Fitting a minibinder to Mucispirillum VirB7

The surface this binder covers is a patch of beta strands and adjoining loops, where aromatic and polar side chains lie among charged ones. It belongs to VirB7, a putative type IV secretion system lipoprotein from Mucispirillum. All structures and binding effects described here come from computational prediction, not from experiments.

The target sequence is: MKKIILLILILFTVSACQSRMDVTDELKKTDGKIYHLTAPYKNTEITITFSGNRFSGFAGVNNYFGNIEINDNKIVITDIGRTRMGGPANIMKIEEDYIKSLQASNKLSVSNKELRIGDLKFIEK

The starting binder, 66 residues long, is: DPVLIVRVEKHGFSAAHYKDRTLKVRHPSGYIEEFDNVAPSNVDVAVRMAVRGAGYTDFSVRIEEV

Predicted complex (target, then binder):
Amino acid sequence: MKKIILLILILFTVSACQSRMDVTDELKKTDGKIYHLTAPYKNTEITITFSGNRFSGFAGVNNYFGNIEINDNKIVITDIGRTRMGGPANIMKIEEDYIKSLQASNKLSVSNKELRIGDLKFIEK
Amino acid sequence: DPVLIVRVEKHGFSAAHYKDRTLKVRHPSGYIEEFDNVAPSNVDVAVRMAVRGAGYTDFSVRIEEV
Repeated sequence: MKKIILLILILFTVSACQSRMDVTDELKKTDGKIYHLTAPYKNTEITITFSGNRFSGFAGVNNYFGNIEINDNKIVITDIGRTRMGGPANIMKIEEDYIKSLQASNKLSVSNKELRIGDLKFIEK
Repeated sequence: DPVLIVRVEKHGFSAAHYKDRTLKVRHPSGYIEEFDNVAPSNVDVAVRMAVRGAGYTDFSVRIEEV
């Protein structure tokens, strides 16, 4: 009995140490939740919400939407479309930098209420 | 029921971005809401944004190609 318990404990510890986050499961955790950007741009109204393989939100000036695919446990963000609205130049620049960073991201993870997409960090509200 | 008229326009063969299409959504009021870089698979998303922004509870959609 002690030998069986030790073997089970070893199996659990090895499994836990080698467990990698499955990006498909991480994406499913986000479904329908509204995430507000917290870093690297502070005090923005930037948001993202996922529904299946699609996302939408507010990028600072425009509403935006796009598609997300998963290939080899990495994300691929494609087809970002936006409303065609203008705003203050500093906010427009943040929007462009955000969209560029989002499009370039290949990682996604969720921990508690924090969503990370590449270098972008969000909090669920 | 209000009718939204959705018109898809290609602009200058934005060859660097094959899927660059301007989507124009004409509201019953005559207001035209414009969207940039709308892939065909995302036309429904843009229409839903236009409906939500205007607050229509009942609507129909007519698609026009030009």

On the target, the strands contribute R54, F65, R82 and T83, among others, and the loops contribute D79, I80 and R84. The binder's fourth strand makes backbone hydrogen bonds with R82 and R84, while its helix lies over R54 and F65. Each design below is a mutation of the template, meaning the best binder so far, and is compared with it.

What happens with D44E, which lengthens a helix residue that forms a salt bridge with the target's R54? Predicted affinity increases, and this design becomes the template. Oddly, E44 has no steady contact with the target. The changes appear elsewhere in the binder: N42 hydrogen bonds to R54, E34 packs against R84, and R21 replaces K19 as the partner of D79. The binder's R48 also no longer sits near the like charge of R54. The gain may come from this broader resettling, though no one contact can be credited.

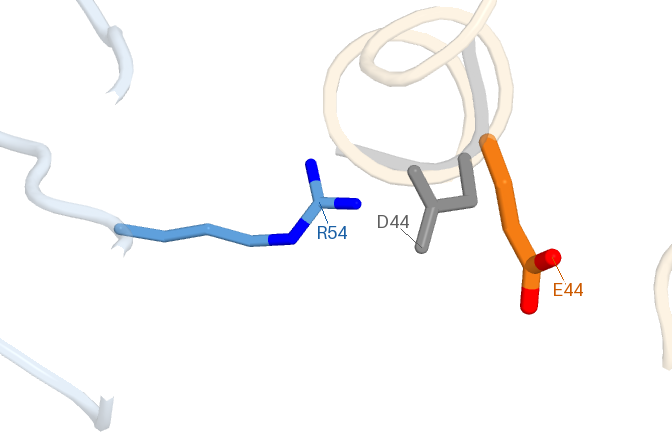
D44E beside the target's R54, with the old side chain in gray, the new one in orange and target residues in blue. Each close-up shows one of several predicted models, with close polar atoms joined by dashes; the text goes by what most predictions agree on, which may be fewer bonds.

Can R21V stand in for the third-strand arginine that now pairs with the target's D79? Predicted affinity decreases sharply, and the model finds no convincing placement for the binder. Valine is short and uncharged, so losing the salt bridge is a likely cause.

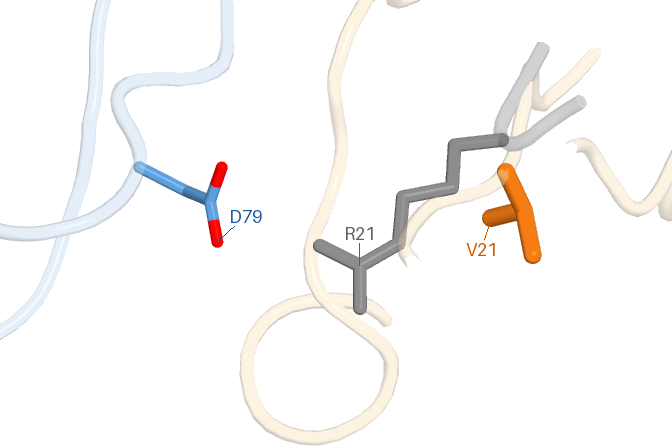
R21V with the target's D79.

How does M49S fare, at a helix position that rests against the target's N63 and F65? The result is a large decrease in predicted affinity, with no reliable bound structure. Methionine is long and flexible enough to mold itself against an aromatic ring. Small, polar serine probably leaves that space unfilled.

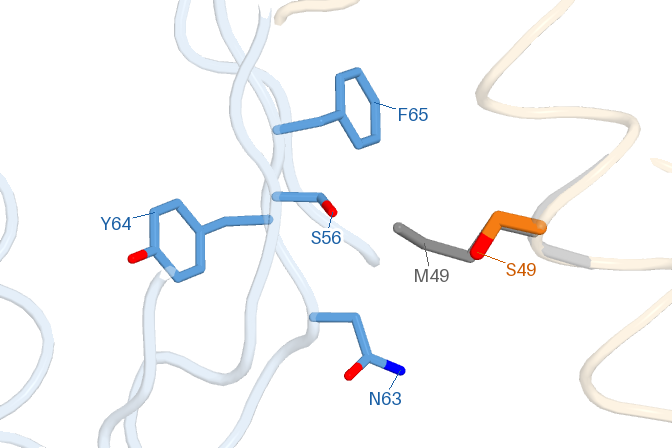
M49S laid onto the template's pose, with the target's S56, N63, Y64 and F65.

What about N42P, replacing a helix asparagine that hydrogen bonds to the target's R54 and touches F65? Predicted affinity decreases steeply, and the docking becomes uncertain. Proline cannot offer the same side-chain hydrogen bond, and its ring constrains the backbone near the start of the helix. Either could be responsible.

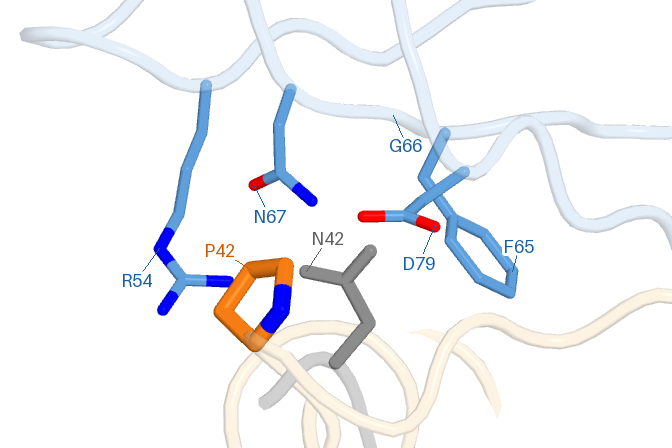
N42P laid onto the template's pose, near the target's R54, F65, G66, N67 and D79.

What does V38L do to the binder loop where valine leans on the target's F65? It brings a large decrease in predicted affinity and leaves no trustworthy pose. Both side chains are hydrophobic, which suggests that shape matters here. Leucine is longer and branches farther from the backbone, so it may not fit where valine does.

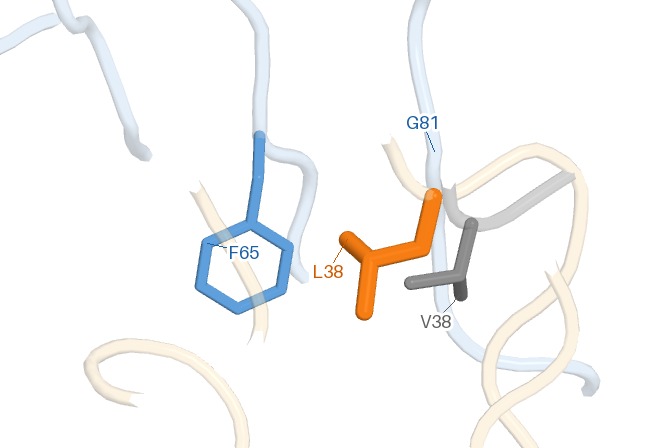
V38L with the target's F65 and G81.

Does V61I matter, given that this valine in the binder's fifth strand has no steady contact with the target? Predicted affinity increases, and I61 joins E44 in the template. Isoleucine makes no steady contact either, so the interface offers no explanation. Its extra carbon might improve packing within the binder, but that is a guess.

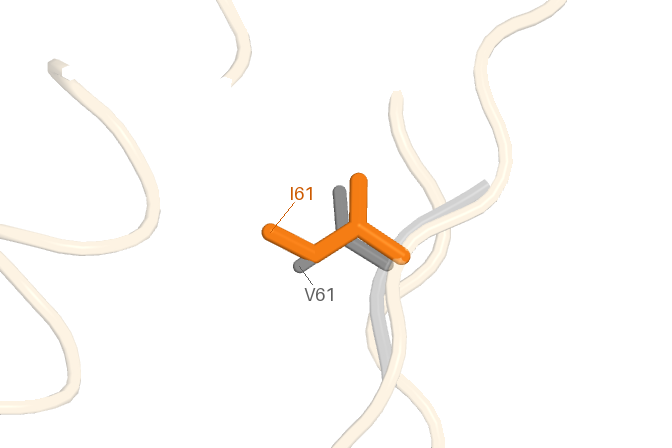
V61I, with no target residue close enough to be drawn.

What follows from V45F, which puts an aromatic ring where a helix valine touches the target's F65? Predicted affinity increases, and F45 is carried forward with E44 and I61. The phenylalanine keeps the F65 contact and also lies against the target's R54 and S56. A broad ring can cover surface that valine misses, and it is a good partner for both another aromatic and an arginine. That wider coverage probably explains the gain.

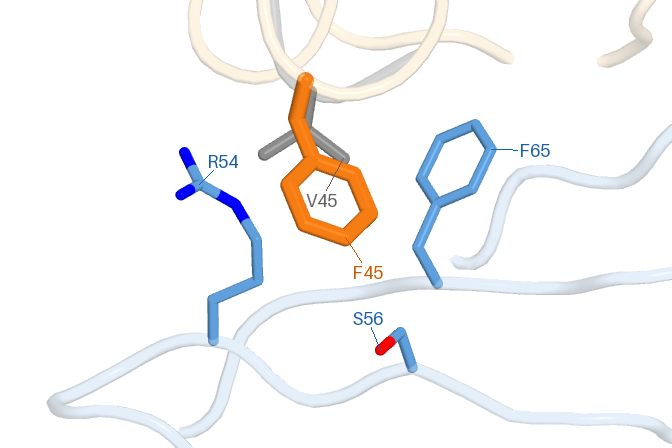
V45F with the target's R54, S56 and F65.

How about E34D, shortening a fourth-strand glutamate that meets the target's R84 through a backbone hydrogen bond, packing and a salt bridge? Predicted affinity is essentially unchanged, and the template keeps E34. Aspartate preserves all of these interactions, although the binder's K24 now sits near the like charge of R84. The backbone bond needs no particular side-chain length, and the flexible arginine can apparently reach either acid.

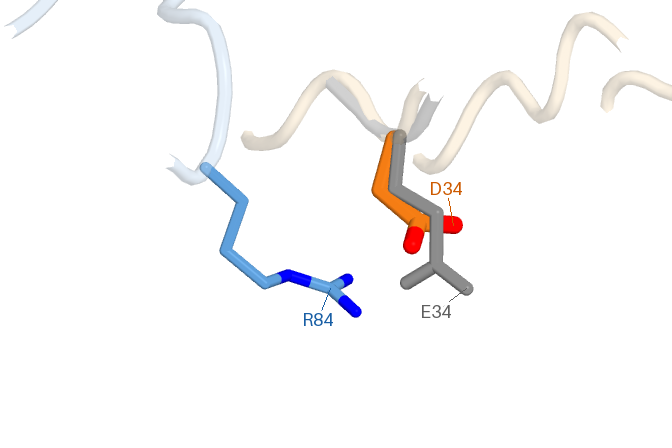
E34D with the target's R84.

What is the effect of A46E, at a helix alanine that sits against the target's F65? The model no longer docks the binder with confidence, and predicted affinity decreases greatly. Alanine lets a helix approach a surface closely. Glutamate likely adds too much bulk, along with a charge that is costly to bury against a nonpolar ring.

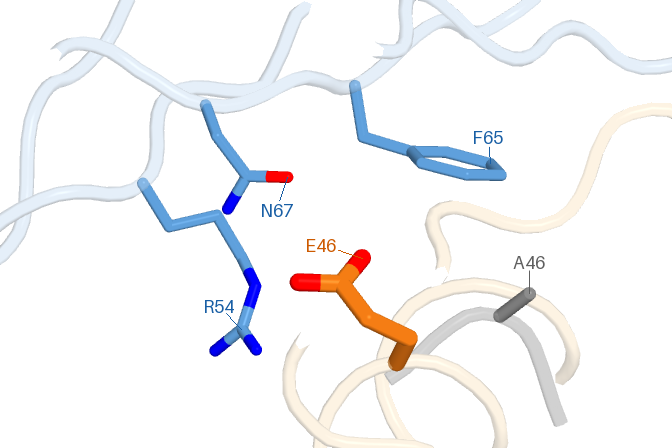
A46E laid onto the template's pose, with the target's R54, F65 and N67.

Would R21F serve where the binder's arginine forms its salt bridge with the target's D79? Predicted affinity decreases heavily, again without a dependable pose. Phenylalanine restores much of the bulk that valine lacked, yet meets the same fate. Neither can pair with an aspartate, which points to arginine's charge and hydrogen bonding as the important features.

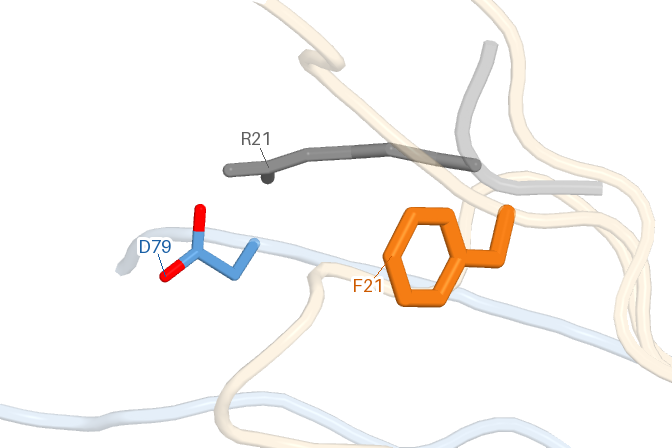
R21F with the target's D79.

What changes with F45Y, which adds a hydroxyl to the ring lying against the target's R54, S56 and F65? Predicted affinity decreases, so F45 stays. Tyrosine keeps those contacts and even adds a hydrogen bond to S56. However, the binder's S41 loses its backbone hydrogen bond to R54, and M49 loses touch with N63. Accommodating the hydroxyl may shift the helix, costing more than the new bond returns.

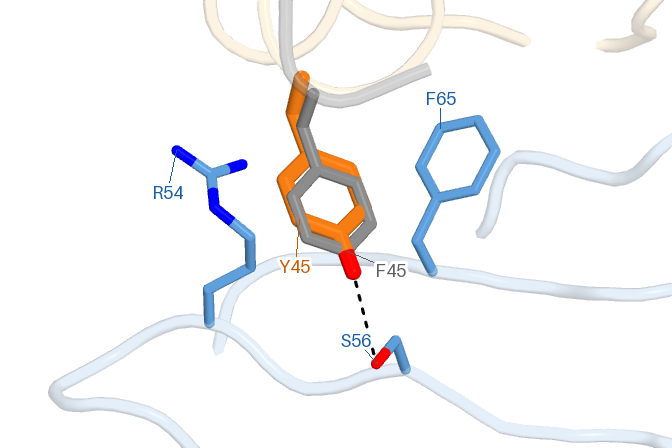
F45Y with the target's R54, S56 and F65.

And S41D, at a helix serine whose backbone hydrogen bonds to the target's R54? Predicted affinity holds about level, and the template retains serine. Aspartate makes the same backbone bond, which is probably why the swap matters so little. The added negative charge forms no steady salt bridge with R54.

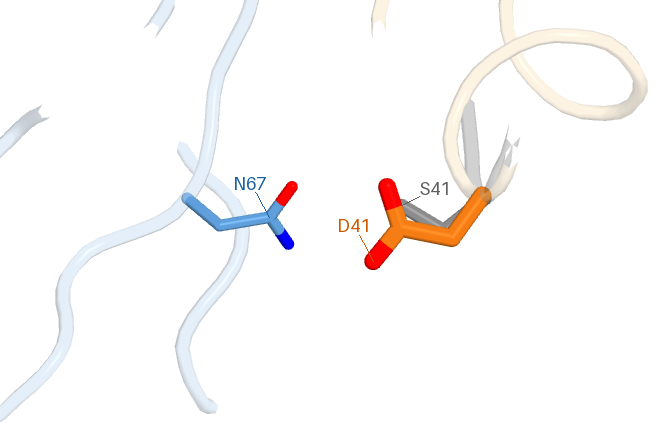
S41D with the target's N67.

Does S14T register, in a second-strand position with no steady target contact? There is no appreciable change in predicted affinity, and the mutation is not kept. Threonine also stays clear of the target, and its extra methyl group seems easily tolerated.

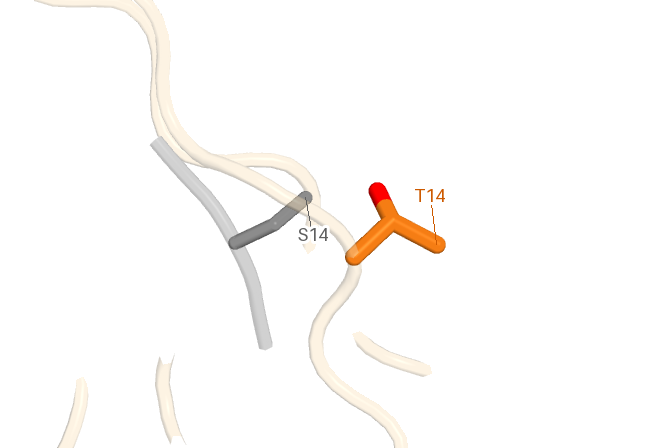
S14T, with no target residue near enough to show.

How does F45R compare with the phenylalanine that covers the target's R54, S56 and F65? Predicted affinity decreases by a wide margin. Arginine still touches R54 and F65, and it hydrogen bonds to the target's N67 and the backbone of F55 and G66. But it also puts a positive charge beside R54, and the binder loses the hydrogen bonds from S41 to R54 and from N42 to R54 and N67. Repulsion and the disruption of these neighbors likely outweigh the new bonds.

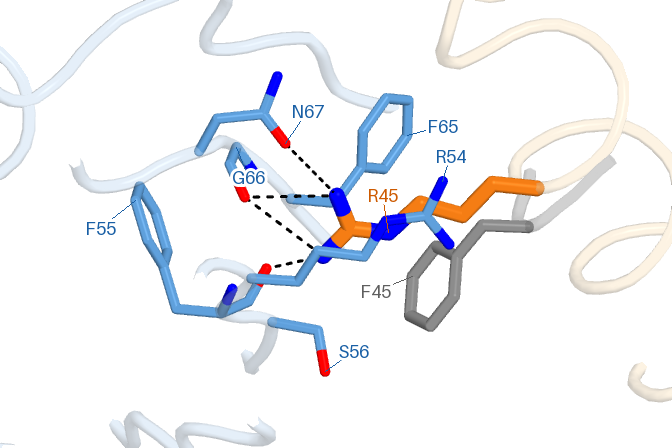
F45R among the target's R54, F55, S56, F65, G66 and N67.

What comes of F35E, where a fourth-strand phenylalanine nestles against the target's F65, R82 and T83? A large decrease in predicted affinity follows. Glutamate touches only T83 and forms no salt bridge with the nearby arginines. Other binder residues lose packing too: D36 with R84, A39 with D79 and M49 with N63. The ring appears to seat the strand and support the surrounding interface in a way that a flexible, charged side chain cannot.

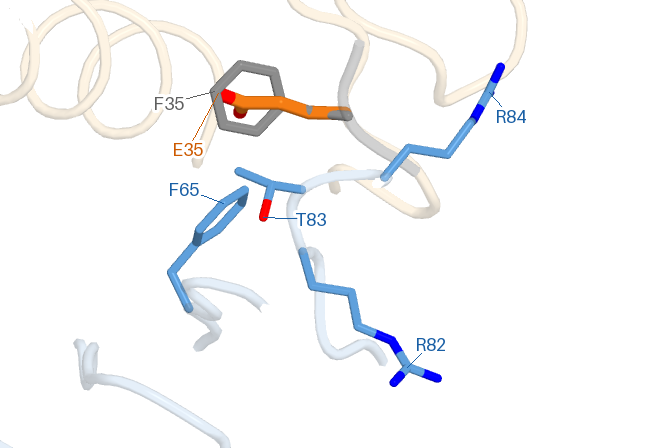
F35E with the target's F65, R82, T83 and R84.

What about F35Y, which adds a hydroxyl to that same ring against the target's F65, R82 and T83? Predicted affinity decreases, though less than with glutamate, and F35 remains. Tyrosine keeps the ring's contacts but gains no hydrogen bond to the target, while the binder's S41 loses its backbone bond to R54. Taken together, the variants suggest that this site prefers an aromatic side chain with no polar tip.

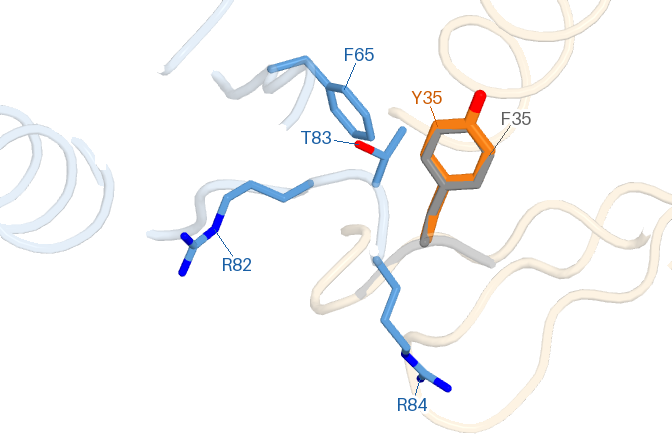
F35Y with the target's F65, R82, T83 and R84.

The best design overall is D44E/V45F/V61I. Its predicted affinity is far higher than that of the starting binder, and its interface is modelled with confidence.

Its sequence is: DPVLIVRVEKHGFSAAHYKDRTLKVRHPSGYIEEFDNVAPSNVEFAVRMAVRGAGYTDFSIRIEEV

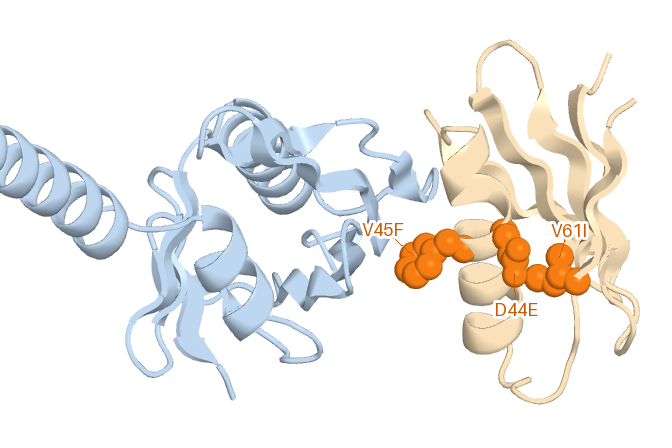
The final complex, with the target in pale blue, the binder in pale orange and the side chains changed by D44E/V45F/V61I as orange spheres.

Against this target, the predictions favor close nonpolar packing around its F65. On the binder, that means phenylalanine at positions 35 and 45, compact valine at 38, small alanine at 46 and a long hydrophobic side chain such as methionine at 49. They argue against charges at 35, 45 and 46, tyrosine in place of either phenylalanine, leucine at 38 and serine at 49.

Around that center, the predictions favor arginine at binder position 21 for the target's D79, and asparagine over proline at 42 for the target's R54 and N67. The binder's E34 and D36 pair with the target's backbone at R84 and R82 and offer negative charges to R84, with either acid serving at 34. Positions 14 and 41 tolerate the swaps tried, while E44 and I61 are favored without any steady target contact. Extra hydrogen bonds are best avoided when they come at the expense of the existing fit.